Designing a helical binder for an aromatic ring hydroxylase

Our target is a Spirochaetota protein annotated as an aromatic ring hydroxylase, possibly just one domain of it.

Target sequence: MAMASDQDIEDALYDVIDPELNMNIVDLGLVYRTHVAEGNIAEVDFTLTYPGCPLGDSIAADIVAQIKKQTDVTEVRANIVWHPPWSHEMMSENARLLMGYPI

Our starting minibinder, 87 residues long: SLYAEEARLAGEVATLSDLLDIHWRKLKNHYRRWQAEVKKAGEKRAEELYEEYMKKAKKIKKIINALQLLHRAVRQELKAVRLAIKQ

A model of the two together, with the target as the first chain:
């Protein structure tokens, strides 16, 4: 009766690429919450780099696709959230190094 | 067999992770040395020091990018093998 773990979900999200920045959404700091709920249901709260970004639906679809491809979850719920507002300080140290932001 | 393939791929992922750690450390140390030089030298040499930093940083970033691509490919293959074993 093994369920996917929260880490299994996060690992799959490394393959979800923001097409404007050409970087995975985990290193960008766009993933605010991952959780595997009862029933082996993946829940993901994610944000975008700015509120007018048109890519929300395509990133949500890719989140669903990658998690279903890489885990045995029964359902994926990808929710766009706007608080706290994203800033480049939420990027991983390695992402900031690659993109030229202060570490 | 699937189990032998899983073991081989897991070893390759671990090796690539170690190589990535080495080069991330090199890039971080190079960044820190550059920042210390800018702090000492002031604004007049800042552009010169940045160009020197970027020259070596570009080479390290190319290595990191190549290792990341390979690491991702092998990791995805390993996950597929593990799912097949679970079936």
């Amino acid at each position: 009766m093994a369920m996917a773990s929260d880490q299994d979900i996060e690992d799959a999200l490394y393959d979800v690429i923001d097409p404007e920045l050409n970087m995975n959404i985990v290193d960008l700091g766009l993933v605010y919450r991952t959780h595997v709920a009862e029933g082996n249901i993946a829940e993901v709260d994610f944000t975008l780099t700015y509120p007018g970004c048109p890519l929300g639906d395509s990133i949500a679809a890719d989140i669903v696709a990658q998690i279903k491809k890489q885990t045995d979850v029964t359902e994926v719920r990808a929710n766009i959230v706007w608080h706290p507002p994203w800033s480049h300080e939420m990027m991983s140290e390695n992402a900031r190094l690659l993109m030229g932001y202060p570490i | 067999s699937l189990y032998a393939e899983e073991a081989r791929l897991a070893g390759e992922v671990a090796t690539l992770s170690d190589l990535l750690d080495i080069h991330w450390r090199k890039l971080k140390n190079h960044y820190r040395r550059w920042q210390a030089e800018v702090k000492k030298a002031g604004e007049k040499r800042a552009e010169e020091l940045y160009e020197e930093y970027m020259k070596k940083a570009k080479k390290i970033k190319k290595i990191i990018n190549a290792l990341q691509l390979l690491h991702r490919a092998v990791r995805q293959e390993l996950k597929a093998v593990r799912l097949a074993i679970k079936q």

The site has two parts: a hydrophobic patch of target Leu97, Leu98 and Ile103, bordered by Glu93 and Asn94, and a polar area around Asp15 and Gln70. Binder helix 1 meets the patch, while helix 2 spans both parts.

All structures and binding effects here are computed in silico, not measured. Every substitution is in the binder, and each variant is built on and compared with the best design so far, which we call the parent.

Variant 1. We begin in helix 1 with p.Lys28Met and p.Tyr31Glu. The lysine forms a salt bridge with target Glu93, and the tyrosine rests on target Leu97 and Ile103. Under this variant, the interaction is predicted to be strongly disfavoured. No reliable complex emerges. Removing a positive charge while bringing a negative one to a hydrophobic patch may be too costly.

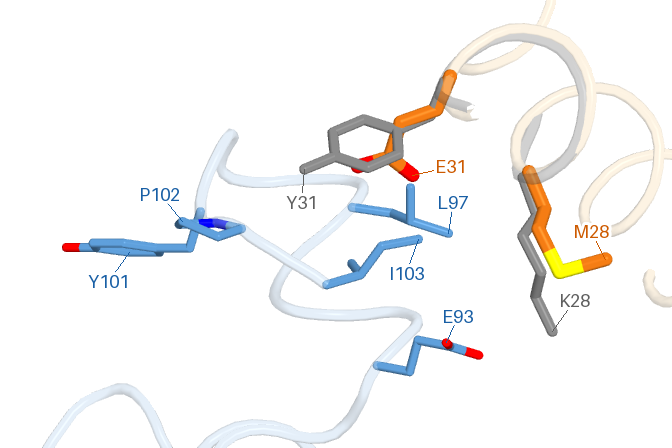
Here p.Lys28Met and p.Tyr31Glu are overlaid on the parent's pose near target Glu93, Leu97 and Ile103, with old side chains gray, new ones orange and target residues blue. Throughout, dashed lines are the polar contacts of just the one model drawn; the text goes by what most predictions agree on, which may be fewer bonds.

Variant 2. Next come p.Lys28Arg, at the same salt bridge, and p.Lys79Leu in helix 2, where the lysine lies against target Gln70 and hydrogen-bonds to it. In this model, the pair appears to improve binding, and this becomes the parent. Arg28 keeps the bridge and also reaches target Leu97. Leu79 retains only the packing, and binder Gln76 stops packing against target Asp15. Arginine's extra reach may help, though we cannot apportion the credit.

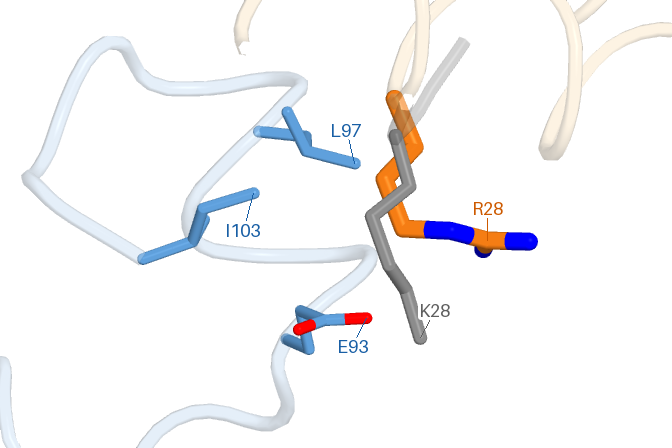
This view shows p.Lys28Arg beside target Glu93, Leu97 and Ile103.

Variant 3. In helix 2, we try p.Arg75Phe and p.Leu79Val. The arginine pairs with target Asp15 and hydrogen-bonds to Gln70, which the leucine also touches. So, variant versus parent: predicted binding is far weaker. The model cannot place the binder convincingly, perhaps because phenylalanine supplies neither polar interaction and valine has less reach.

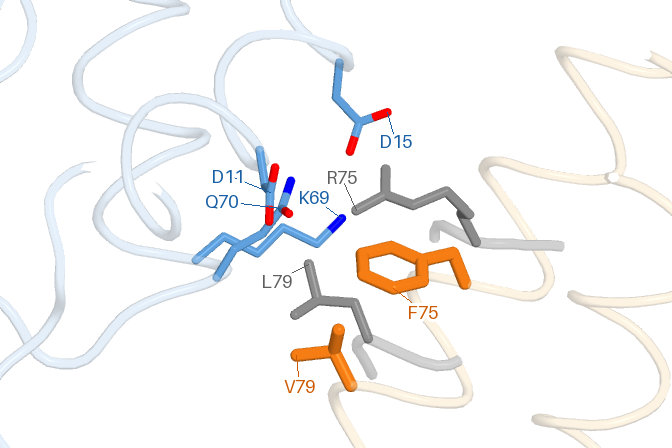
We see p.Arg75Phe and p.Leu79Val near target Asp15 and Gln70.

Variant 4. Now take p.Arg72Leu and p.Leu79Gln, whose original side chains contact target Ile17 and Gln70, respectively. Here the interaction is expected to be disfavoured. Gln79 still meets Gln70, but Leu72 only grazes target Asp15 and Ile17, and binder Gln76 loses its hydrogen bonds to target Asp15 and Lys69. The polar network seems to loosen.

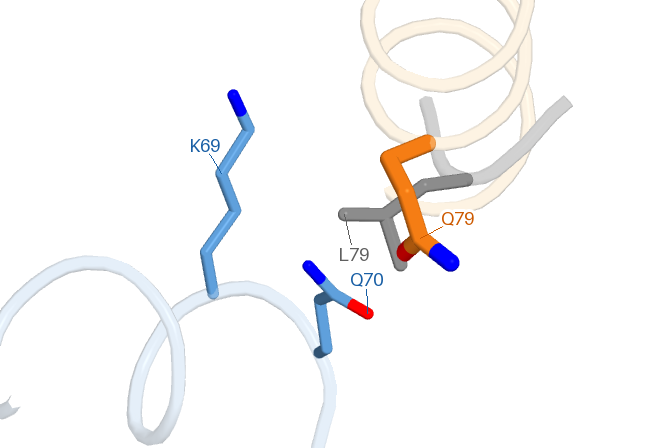
Shown here is p.Leu79Gln with target Lys69 and Gln70.

Variant 5. This combines p.Leu27Ile in helix 1 with p.Asn65Glu in helix 2. The leucine sits against target Leu97, while the asparagine just brushes Leu98. The model suggests a much poorer binder, and its placement is uncertain. Isoleucine's branching near the backbone could spoil the fit, or a charge could be unwelcome beside Leu98.

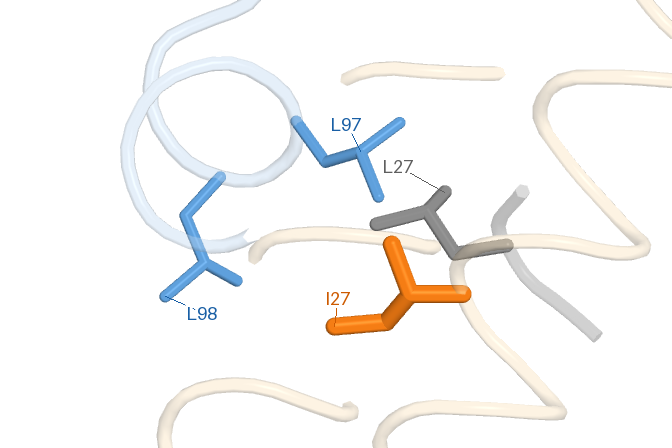
The close-up shows p.Leu27Ile by target Leu97 and Leu98.

Variant 6. We turn to p.Arg72Ser and p.Gln76Leu. The arginine leans on target Ile17, and the glutamine hydrogen-bonds to target Asp15 and Lys69. Against the parent, the variant is predicted to bind much more weakly. There is no trustworthy arrangement to inspect, but serine is probably too short, and a leucine side chain cannot hydrogen-bond.

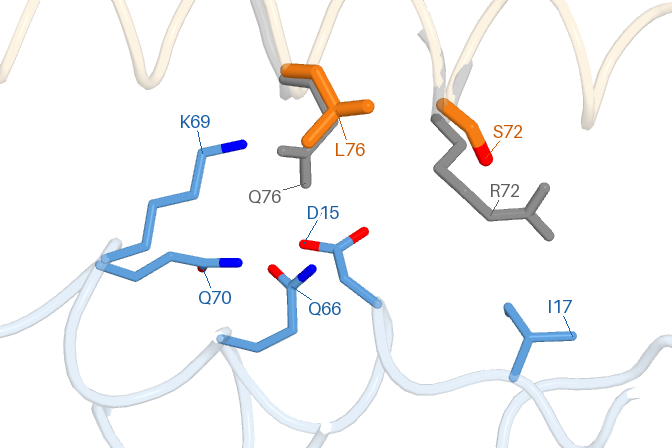
Laid onto the parent's pose, p.Arg72Ser and p.Gln76Leu appear near target Asp15, Ile17 and Lys69.

Variant 7. Consider p.Lys61Val alone. This helix 2 lysine lies along target Leu98 and hydrogen-bonds to its backbone. The computed interaction is heavily disfavoured, with no dependable binding mode. Lysine probably does two jobs, packing with its carbon chain and bonding with its tip, and valine lacks both the length and the donor.

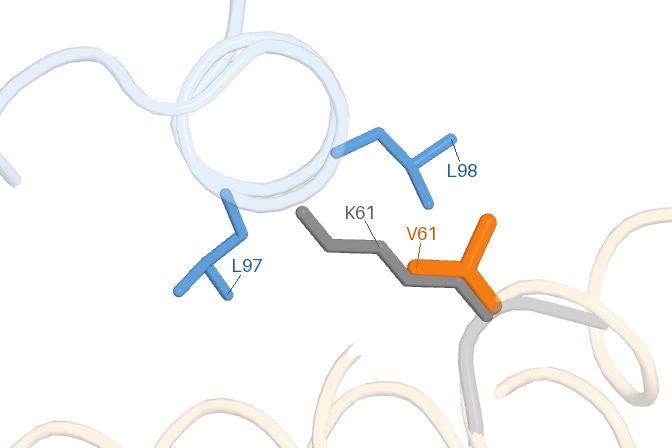
Here p.Lys61Val is superimposed on the parent's pose by target Leu97 and Leu98.

Variant 8. Next are p.Arg32Pro, at a helix 1 salt bridge to target Glu93, and p.Gln76His, at the hydrogen bonds to target Asp15 and Lys69. In this model, they leave the binder far worse at binding. The complex is not confidently predicted. Proline may disrupt the helix, and histidine may not reproduce glutamine's bonding geometry.

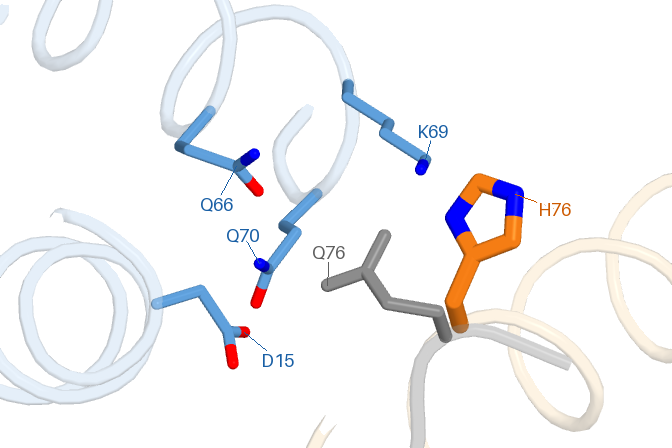
This overlay on the parent's pose shows p.Gln76His near target Asp15 and Lys69.

Variant 9. Back in helix 1, p.Trp24Phe changes the ring that rests on target Asn94 and Leu98. Compared with the parent, predicted binding is far tighter, so we carry this forward. Phe24 keeps both contacts, and binder Ile64 now packs against Leu98, although binder Gln76 loses its bond to target Asp15. The smaller ring plausibly lets the helices settle more snugly around Leu98.

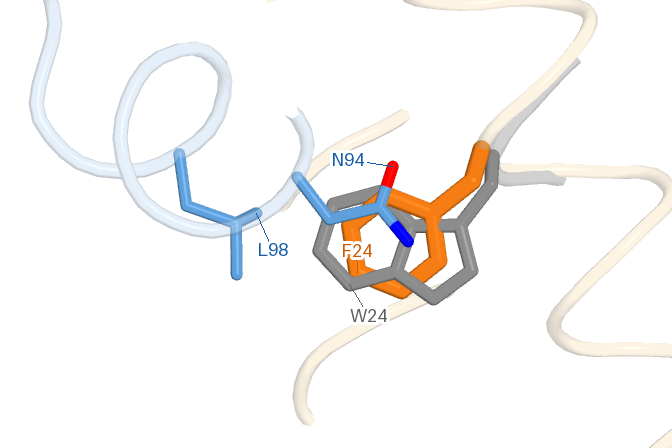
We see p.Trp24Phe against target Asn94 and Leu98.

Variant 10. We pair p.Arg72Leu with p.Arg75Glu. The first arginine touches target Ile17, and the second engages target Asp15 and Gln70. The interaction is predicted to be strongly disfavoured. Leu72 now lies against Asp15, and Glu75 brings its negative charge close to that same aspartate, probably turning attraction into repulsion.

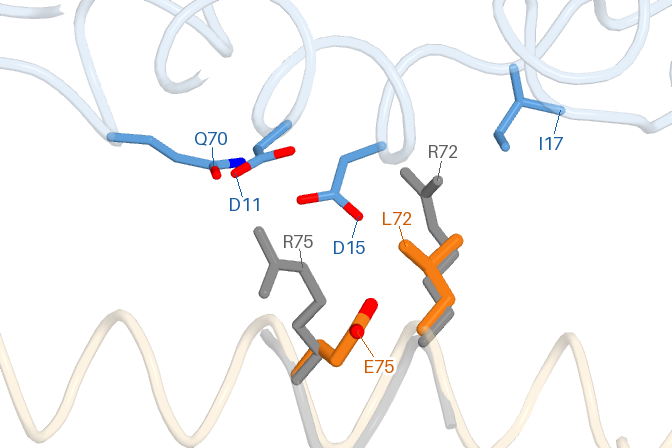
Shown are p.Arg72Leu and p.Arg75Glu around target Asp15, Ile17 and Gln70.

Variant 11. Now come p.Tyr31Phe, at the contact with target Leu97 and Ile103, and p.Arg75Trp, at the bonds to target Asp15 and Gln70. Modelled binding becomes far worse, and no clear docking survives. Losing the salt bridge is a plausible cause, though the missing tyrosine hydroxyl may also matter.

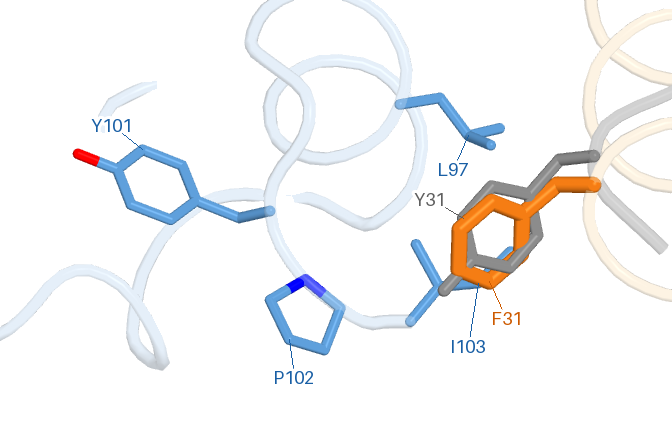
This view shows p.Tyr31Phe near target Leu97 and Ile103.

Variant 12. Here p.Arg32Leu replaces a salt-bridge partner of target Glu93, and p.Lys86Arg alters a helix 2 residue with no lasting target contact. Variant and parent are predicted to bind about equally, so the parent stays. Leu32 only skims target Ile103, and Arg86 finds no stable partner. This bridge seems dispensable, perhaps because binder Arg28 also pairs with Glu93.

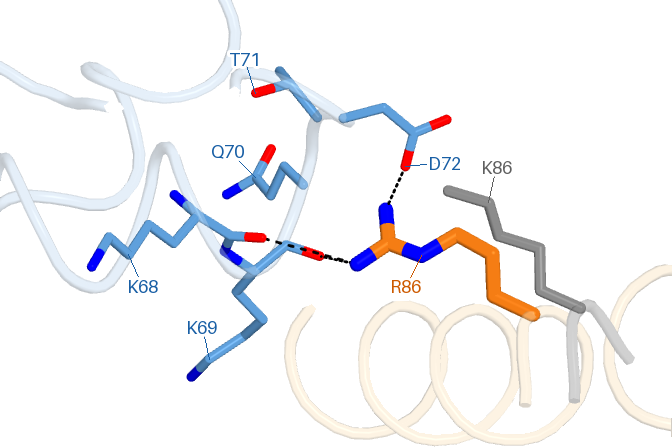
Here is p.Lys86Arg, with target Lys69, Gln70 and Asp72 drawn.

Variant 13. We combine p.Lys61Arg, at the contact with target Leu98, and p.Arg75Asn, at the bonds to target Asp15 and Gln70. The interaction is computed to be greatly disfavoured. Yet Arg61 still packs on Leu98 and bonds to the backbone of both target Leu97 and Leu98, while binder Leu83 gains contact with target Lys69. Asn75 offers Asp15 only a neutral hydrogen bond, so the lost charge is a likely explanation.

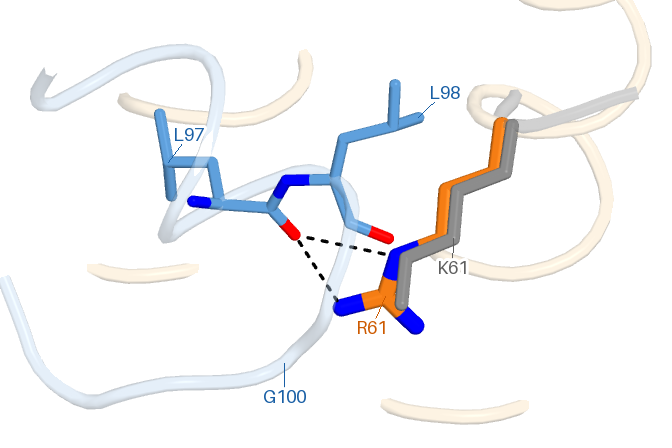
The close-up shows p.Lys61Arg beside target Leu97, Leu98 and Gly100.

Variant 14. In helix 1, take p.Phe24Leu and p.Leu27Tyr. The phenylalanine covers target Asn94 and Leu98, and the leucine meets target Leu97. In this model, binding deteriorates sharply. The binder has no well-defined position, perhaps because leucine underfills one space while tyrosine crowds the other.

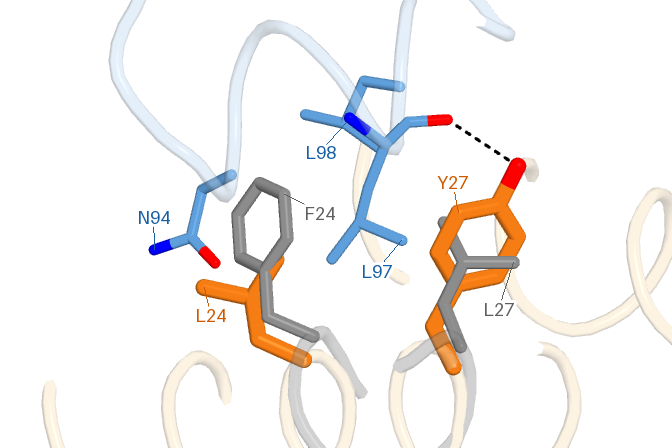
We see p.Phe24Leu and p.Leu27Tyr near target Asn94, Leu97 and Leu98.

Variant 15. We revisit p.Tyr31Glu, now alone, where the ring rests on target Leu97 and Ile103. Relative to the parent, the variant is expected to bind more weakly. Glu31 keeps both contacts, and binder Arg28 adds packing on target Glu93. The contacts alone do not explain the decline, but a carboxylate probably suits this hydrophobic surface less than a ring does.

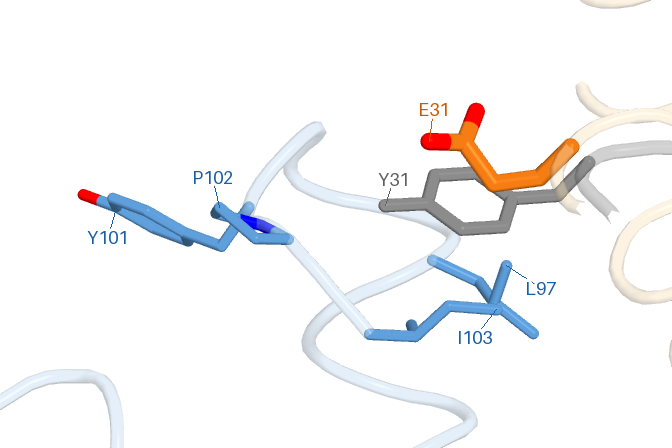
Shown here is p.Tyr31Glu against target Leu97 and Ile103.

Variant 16. In helix 2, we try p.Gln68Met and p.Leu79Tyr. The glutamine scarcely reaches target Leu98, and the leucine lies against target Gln70. The interaction is predicted to be favoured, and this becomes the parent. Met68 packs against target Met23 and Leu98. Tyr79 spreads across target Asp15, Lys69 and Gln70, hydrogen-bonding to Asp15 and Gln70, while binder Arg75 gives up its Gln70 bond. Both new side chains seem matched to their surroundings, so either could contribute.

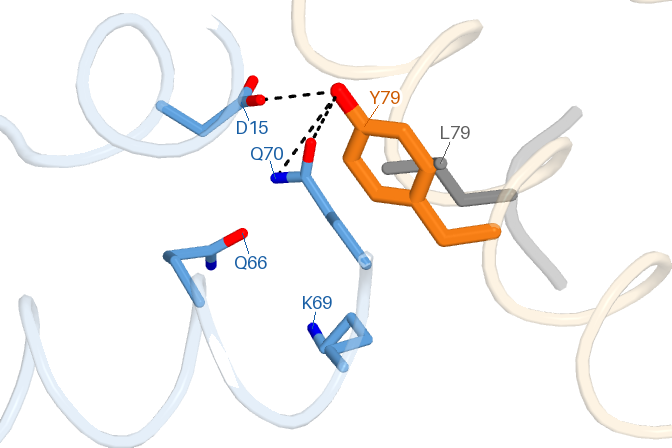
This view shows p.Leu79Tyr among target Asp15, Lys69 and Gln70.

Variant 16 is our best design overall, with a confidently modelled interface and far better predicted binding than the start. Relative to that start, it carries p.Trp24Phe, p.Lys28Arg, p.Gln68Met and p.Lys79Tyr.

Final sequence: SLYAEEARLAGEVATLSDLLDIHFRKLRNHYRRWQAEVKKAGEKRAEELYEEYMKKAKKIKKIINALMLLHRAVRQELYAVRLAIKQ

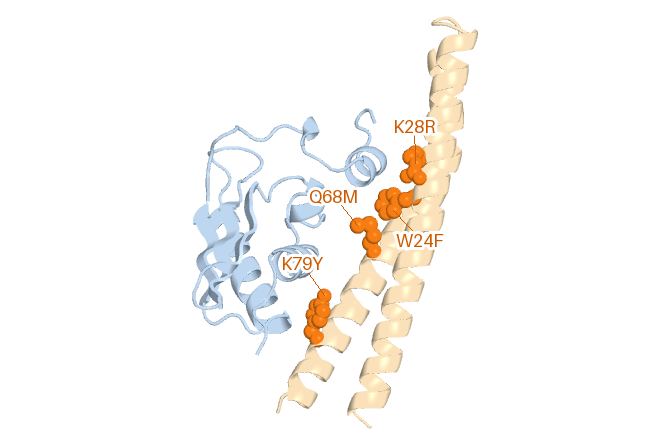
The whole final complex shows the target in pale blue and the binder in pale orange, with side chains that differ from the start as orange spheres.

So what does this target want? Around its Leu97, Leu98 and Ile103, the predictions favour well-fitted hydrophobic side chains from the binder: Phe24, Leu27, Tyr31, Ile64 and Met68. They also favour a long hydrogen-bond donor, binder Lys61, reaching the Leu98 backbone. Single substitutions give the clearest support to positions 24, 31 and 61.

At the polar contacts, the evidence comes from paired changes. The predictions favour binder Arg28 opposite target Glu93, Arg75 opposite Asp15, and Arg72 across Asp15 and Ile17. Beside them, binder Gln76 hydrogen-bonds to target Gln66 and Lys69, and Tyr79 combines packing with hydrogen bonds to Asp15 and Gln70.

They argue against acidic side chains facing target Asp15 or the hydrophobic patch, against losing the positive charge at binder position 75 or shortening Lys61, and probably against proline within a contact helix.